# A minibinder against a Sphingosinicellaceae heme oxygenase

The target was a biliverdin-producing heme oxygenase from Sphingosinicellaceae.

Target sequence: MTETALGAFSTVAMNPSLRHELRVATADVHARLHLHAGLAAVAAERIDVSGYRQLLLRLYGFYLPFENAAGLEPVRSGWLATDLTALATPESRLATAALCATLPRLDSPQAVLGAMYVVEGSALGGRGLARQLNCILGDATLSGRRFFASDGVDTGRAWRAFVDRIDRVANRDRKIVIDAAIETFCCFETWMDGWEAAGNA

Starting binder: DEEVRREARELIRGRREGSLPFYIQYFMDYDDAMIRRVFRFLLRRDRRLAREVLDYLKDIFKDDPLFEEFEREYRRS

Structure prediction before any mutation:
């Protein structure tokens, strides 16, 4: 095999799927999010009701403007509002919740697709976190945990369908998708850093 | 191979640290062939964790042919 032929073969062999590239590109910020104090407290079954309400308010403050800016149905912000109501959160607190102003760029279908990689992927982990909330919510209902449970959604089928869309992205659009996923993770991380376990209510 | 071993070690670490859901999220970024290889490796090295991972995957992916295949392999091993 000549050097030129080997180089061409190597280039082809080093062209991984977009899904693999997304995984590699977002690994660091994803690992840092494992360390977020509120999410870690849920995972470890150490969050209390007050901290959990503050966590949901923080999440609501991201997903409401995010879904609106992305032109998406308000599914996740709707779940969060329902959960907050189930936790007896005053309507005035919901109406005055801090909202994320620093969103990823969502100015193309490819950018929205990249942002949705973050959102759809998080649903896979969220179902495990929903179970961890038994310590404060009991195990009888989904009341208060619809967001983490992705209530009414076949999460596995949604993920498989989404991955099929990712795998069909044209090569020229891959960078836009990857950059949007990274930006979405980073915007979300920065916003979530403002969460406080014991807020002023 | 090395990638299979690395991913299996990450799942073991996730269980020990109480963060298994986060590691399973990234495990599903692989294609089915790689997922199968990691599960089979895990099944031989840590059968209890293989059961936990499979239970989690079957809860999310109801009636998924791949995880029904894993269930049959689990019962045979």
């Amino acid at each position: 095999m000549t050097e030129t032929a080997l180089g061409a073969f190597s280039t082809v062999a080093m062209n991984p799927s977009l899904r693999h590239e997304l995984r590699v590109a977002t690994a660091d910020v994803h690992a840092r999010l494992h360390l977020h104090a509120g999410l870690a407290a849920v995972a470890a079954e150490r969050i209390d009701v007050s901290g959990y309400r503050q966590l949901l308010l923080r999440l609501y403050g991201f997903y409401l403007p995010f879904e609106n800016a992305a032109g998406l149905e308000p599914v996740r912000s709707g779940w969060l509002a329902t959960d907050l109501t189930a936790l007896a959160t005053p309507e005035s607190r919901l109406a005055t919740a801090a909202l994320c102003a620093t969103l990823p760029r969502l100015d193309s279908p490819q950018a929205v697709l990249g942002a949705m990689y973050v959102v759809e992927g998080s649903a896979l982990g969220g179902r495990g976190l929903a179970r961890q909330l038994n310590c404060i919510l009991g195990d009888a209902t989904l009341s208060g945990r619809r967001f983490f449970a992705s209530d009414g959604v076949d999460t596995g089928r949604a993920w498989r369908a989404f991955v099929d869309r990712i795998d069909r992205v044209a090569n020229r659009d891959r960078k836009i998708v990857i950059d949007a996923a990274i930006e979405t993770f980073c915007c979300f991380e920065t916003w979530m850093d403002g969460w406080e376990a014991a807020g002023n209510a | 191979d090395e990638e299979v071993r690395r991913e299996a070690r990450e799942l073991i670490r996730g269980r020990r640290e109480g963060s298994l859901p986060f590691y399973i999220q990234y495990f599903m970024d692989y294609d089915d062939a790689m997922i199968r290889r990691v599960f089979r490796f895990l099944l031989r090295r840590d059968r209890r964790l293989a059961r936990e991972v499979l239970d989690y995957l079957k809860d999310i992916f109801k009636d998924d042919p791949l995880f029904e295949e894993f269930e049959r392999e689990y019962r045979r091993s």

All structures and effects on binding described here were computed, not measured.

## Helices 4 and 2 of the binder

The first variant, I60V in helix 4, outperformed the starting design in silico and became the parent. Isoleucine had rested against target L124, R127 and T155, with a main-chain hydrogen bond to G156. Valine kept everything except the L124 contact. The shorter side chain may have fitted more easily, although the contacts alone did not explain the gain.

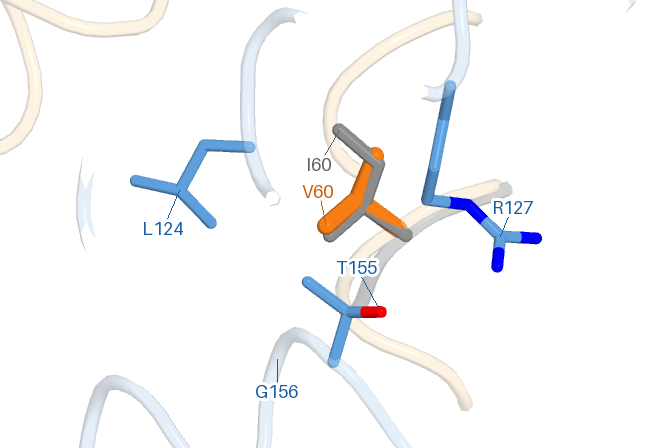
I60V beside target L124, R127, T155 and G156, with the old side chain gray, the new one orange and target residues blue. The close-ups each come from a single predicted structure, whose polar contacts are dashed; the text follows the consensus of the predictions, so the two can differ.

Combining R9D, Y23F, Q25R and A50F gave a far poorer predicted binder, with no reliable placement on the target. In the parent, binder R9 and A50 had no persistent target contacts and Y23 only grazed target H34. Binder Q25, however, lay against target G121 and L124 and hydrogen-bonded to the G121 backbone. Arginine may have been too long for that spot, but the four replacements could not be separated.

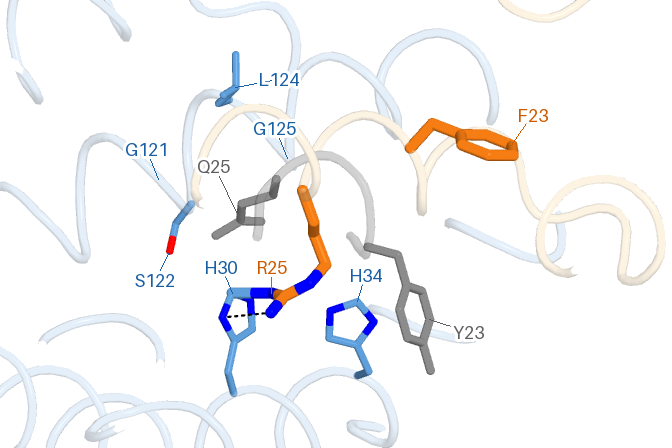
Q25R and Y23F with target H30, H34, G121, S122, L124 and G125.

## Around the target's G128 and R160

F61E, in the loop after helix 4, ranked far lower than the parent. The phenylalanine had covered target L124, G156, W159 and R160, whereas the glutamate variant could not be docked with confidence. Even with an arginine nearby, a carboxylate was probably a poor substitute for a ring on this largely nonpolar patch.

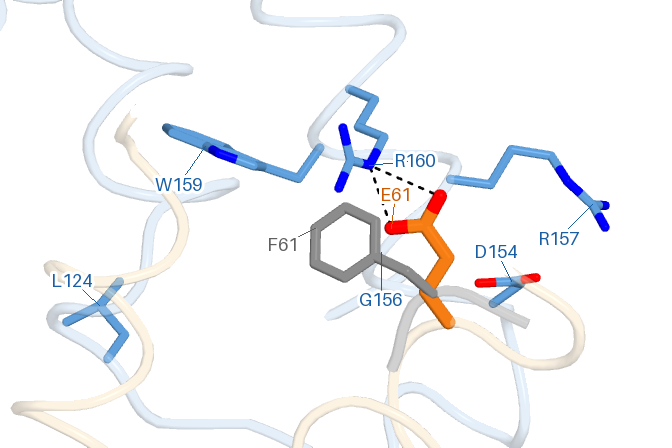
F61E with target L124, D154, G156, R157, W159 and R160.

With Y56L, the modelled interaction became much weaker. The helix 4 tyrosine had leaned on target G128 and hydrogen-bonded to the backbone of L124, G125 and G128. Leucine, lacking both the reach and the hydroxyl, merely brushed G128, and the bond from binder Q25 to target G121 also disappeared. Glycines leave a helix backbone exposed, which seemed to suit tyrosine here.

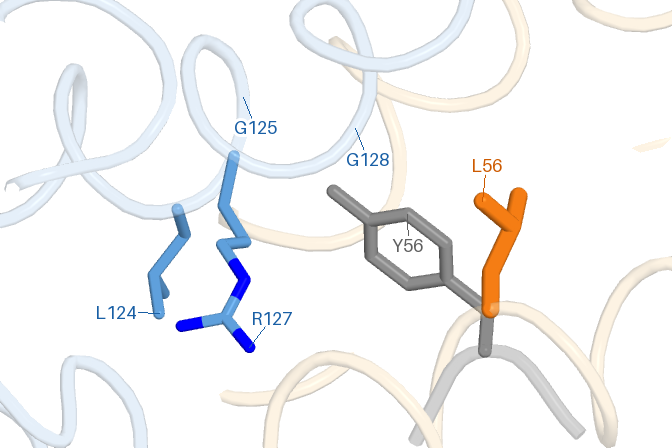
Y56L with target L124, G125, R127 and G128.

D32S, in helix 3, was predicted to be very harmful. Aspartate had formed a salt bridge with target R160, while the short, neutral serine found no lasting partner. Binder M28 and D29 also lost their packing against target L124 and Y117, respectively, suggesting that the charge pair helped seat the neighbouring helix.

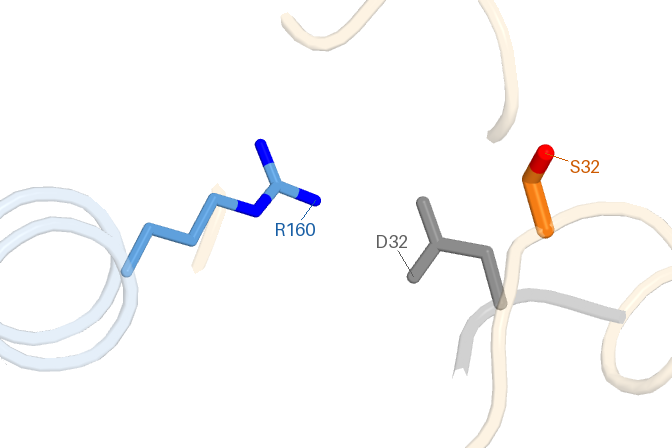
D32S with target R160.

## The end of helix 2 and the W159 patch

The D29Q variant was a better predicted binder and became the parent. Like aspartate, glutamine touched target R23 and hydrogen-bonded to Y117, but its packing shifted from Y117 to W159. Further along the helix, binder F22 picked up target L39 and A43, and Q25 reached S122, while binder V60 and F61 each gave up some contact. The longer, neutral side chain may have let helix 2 settle more favourably.

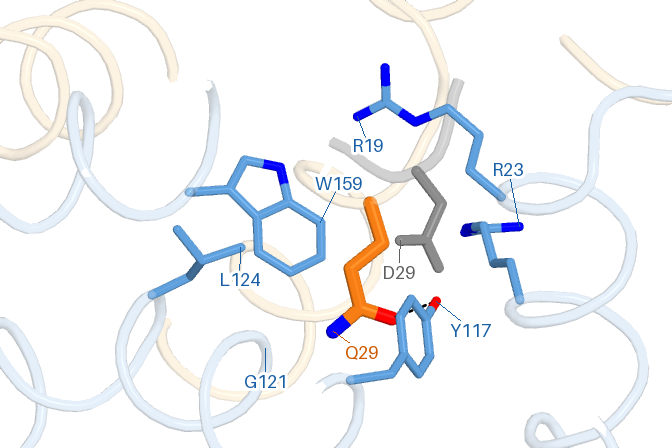
D29Q with target R19, R23, Y117, G121, L124 and W159.

F61Y underperformed this parent by a wide margin in silico. Tyrosine retained the ring's contacts with target G156, W159 and R160 and added L124, so the local packing offered no obvious explanation. Elsewhere, binder Y56 lost its hold on target G128, and binder Y30 its hydrogen bond to R23. Accommodating the hydroxyl may have shifted the binder. As with glutamate, added polarity at position 61 was poorly tolerated.

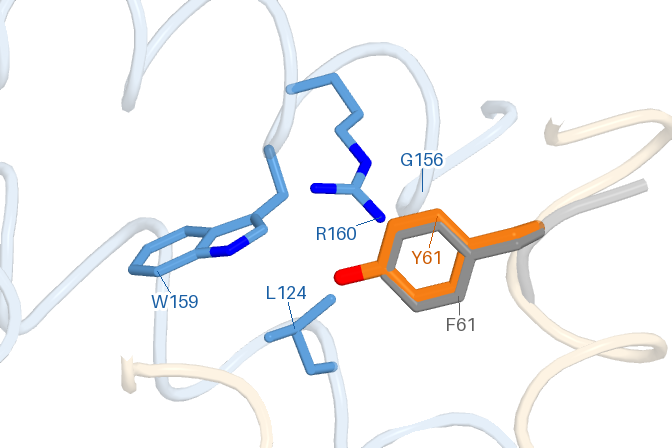
F61Y with target L124, G156, W159 and R160.

Together, Y23W, Y26I, Y30F and D31H ranked far below the parent. Binder Y26 had spanned target R23, A27 and H30, with hydrogen bonds to R23; isoleucine touched only H30. F30 stayed against target R23 but lost the hydrogen bond to it, and the new W23 and H31 made only glancing contacts. A looser grip around R23 was a plausible cause, though no single replacement could be blamed.

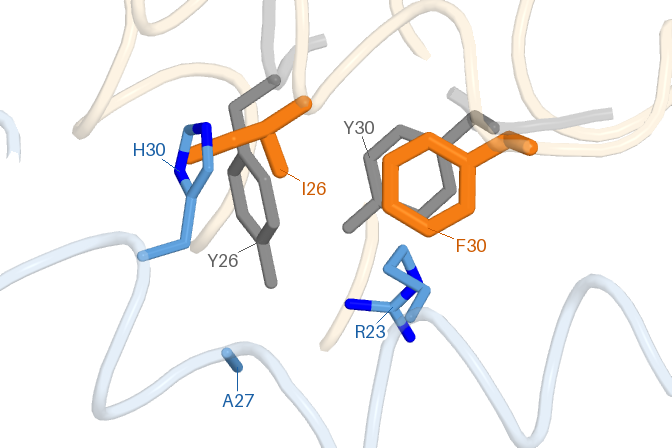
Y26I and Y30F with target R23, A27 and H30.

## Both sides of the target's L124

Restoring isoleucine with V60I weakened the modelled interaction, so valine stayed. The larger residue added target L124 and R127 to valine's contacts with T155 and G156, while binder F22 lost target A43. This agreed with the earlier comparison: more contact at position 60 did not in itself make a better design.

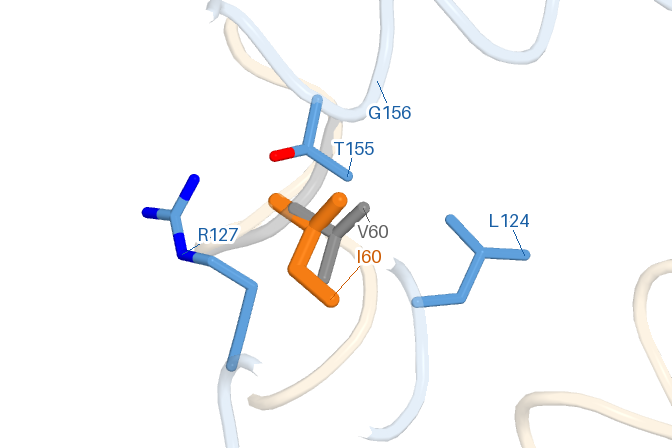
V60I with target L124, R127, T155 and G156.

A variant carrying P21D, F22L, Y26T and K62R was a poorer predicted binder. Binder D21 traded proline's contact with target G128 for a hydrogen bond to Q132, and L22 lost target L39 but gained a hydrogen bond to H34. Binder T26 still bonded to target R23, yet no longer lay across R23 and A27. Binder R62 made no steady contact, where lysine had sat near the like-charged target R127. Reduced nonpolar packing may have outweighed the new polar contacts.

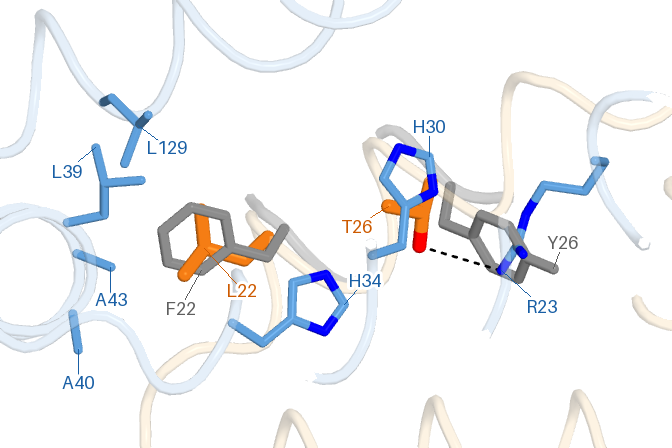
F22L and Y26T with target R23, H30, H34, L39, A40, A43 and L129.

The combination of Y23F, F27Y, M28Q and D59E was predicted to be severely harmful and yielded no trustworthy complex. Binder Y23 and F27 had only skimmed the target, but M28 had rested on target L124, and D59 had formed salt bridges with R127 and R131. Placing a polar amide against leucine, or lengthening the acid, could each have contributed.

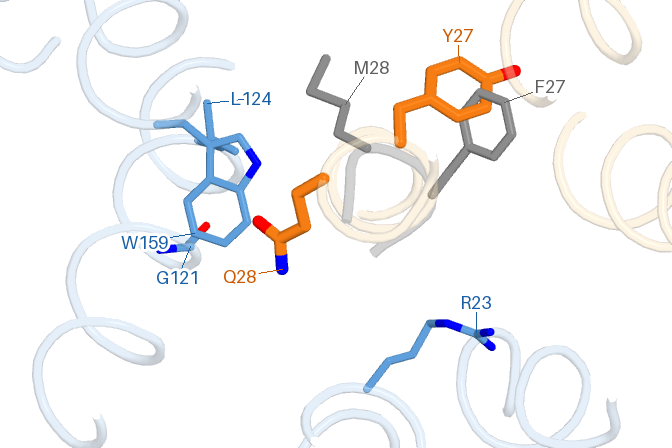
M28Q and F27Y with target R23, G121, L124 and W159.

On its own, Q25E ranked lower than the parent. Glutamate occupied the same stretch of target G121, S122, L124 and G125, but exchanged the hydrogen bond to H30 for one to the S122 backbone. With shape essentially preserved, the likely cost was burying a charge and losing the amide's hydrogen-bond donor.

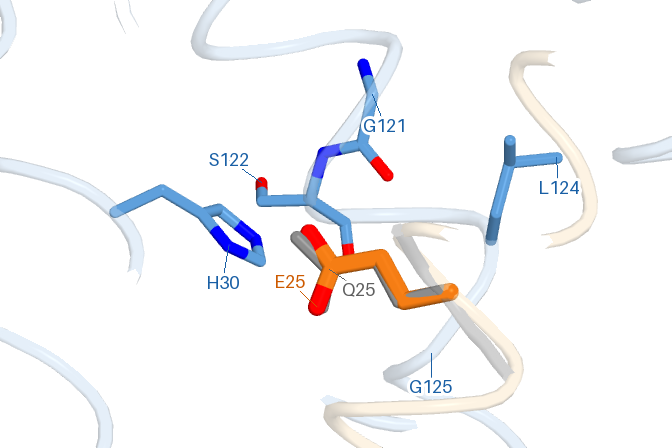
Q25E with target H30, G121, S122, L124 and G125.

## The binder's loops and the start of helix 2

E17R, G18R, Y30Q and V60I together strengthened the modelled interaction, and all four were carried forward. Binder G18 had scarcely reached target A43 and A44; arginine lay against A44, hydrogen-bonded to its backbone and formed a salt bridge with E45. Position 17 still had no regular partner, and Q30 kept contact with target R23 but lost hydrogen bonds to R19 and R23. Binder I60 added target R127, this time without L124. Since V60I alone had been unfavourable, the new arginine contacts were an attractive explanation, though this variant did not isolate them.

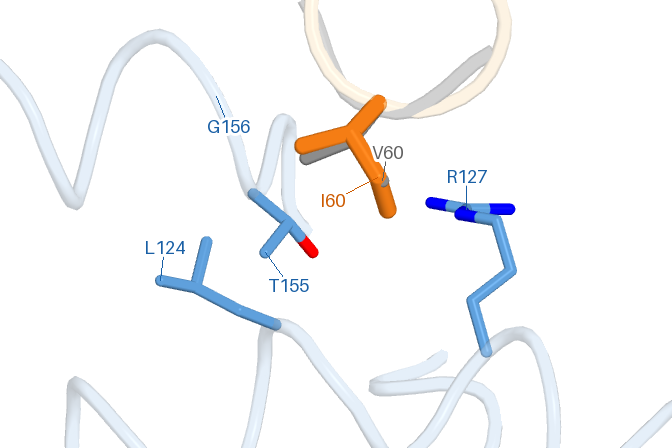
V60I with target L124, R127, T155 and G156.

F22L alone was predicted to be harmless, ranking about level with the new parent, which was retained. Leucine reached the same target residues as phenylalanine, H34, L39, A43 and L129, and added a hydrogen bond from its own backbone to H34. This pocket apparently needed hydrophobic bulk more than an aromatic ring.

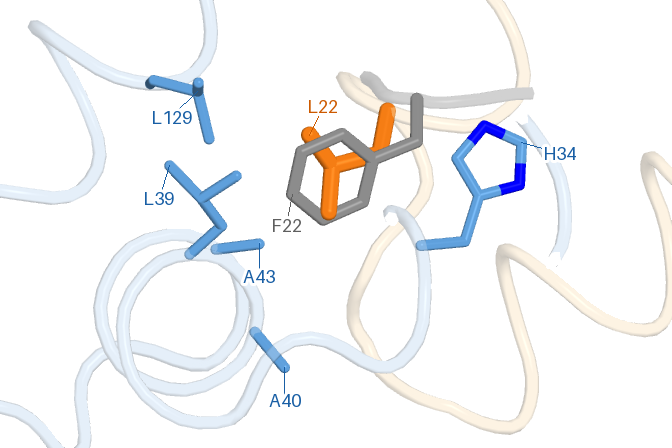
F22L with target H34, L39, A40, A43 and L129.

D64F produced a much poorer predicted binder. The loop aspartate had formed a salt bridge with target R160, which phenylalanine hardly reached. Distant interactions went too, including that between binder R18 and target E45. As at position 32, an acid facing R160 appeared to help hold the overall pose.

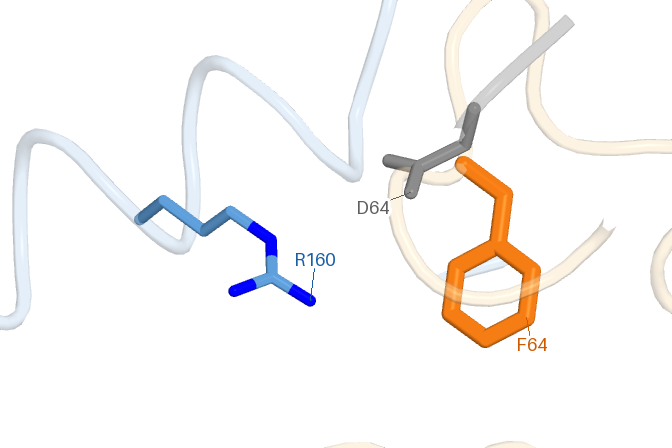
D64F with target R160, the old binder superimposed on the new pose.

R18V greatly underperformed the parent in silico. Valine still touched target A44 but could supply neither the hydrogen bond to its backbone nor the salt bridge with E45. This supported a real role for arginine's reach and charge, although a branched residue may also have strained a loop that originally held glycine.

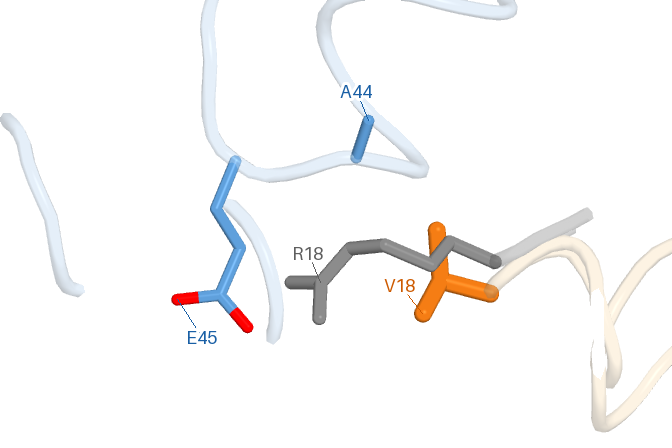
R18V with target A44 and E45.

## The resulting interface

The best design carried E17R, G18R, D29Q and Y30Q, with position 60 back at isoleucine. It ranked far above the start, and its interface was predicted with confidence.

Final binder: DEEVRREARELIRGRRRRSLPFYIQYFMQQDDAMIRRVFRFLLRRDRRLAREVLDYLKDIFKDDPLFEEFEREYRRS

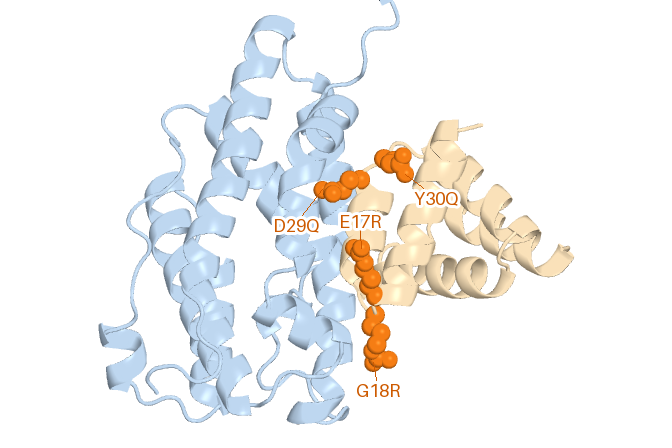
The final complex, with the target pale blue, the binder pale orange and side chains that differ from the start as orange spheres.

The predictions favoured neutral amides along binder helix 2: Q25 against target G121–G125 and H30, and Q29 between Y117 and W159. Acids ranked lower at both positions. Binder Y56 supplied hydrogen bonds to the backbone around target G128 that leucine could not, and position 61 preferred phenylalanine over either polar alternative. Position 22 accepted phenylalanine or leucine, while valine beat isoleucine at 60 whenever that was the only difference. Binder Y26, M28 and D59 looked worth keeping, but were changed only in combinations.

Around this core, the predictions favoured complementary charges: binder D32 and D64 facing target R160, and binder R18 facing E45. The replacements to avoid were those that removed these salt bridges, took away the tyrosine at 56, or put charge or a hydroxyl on the patch beside target W159.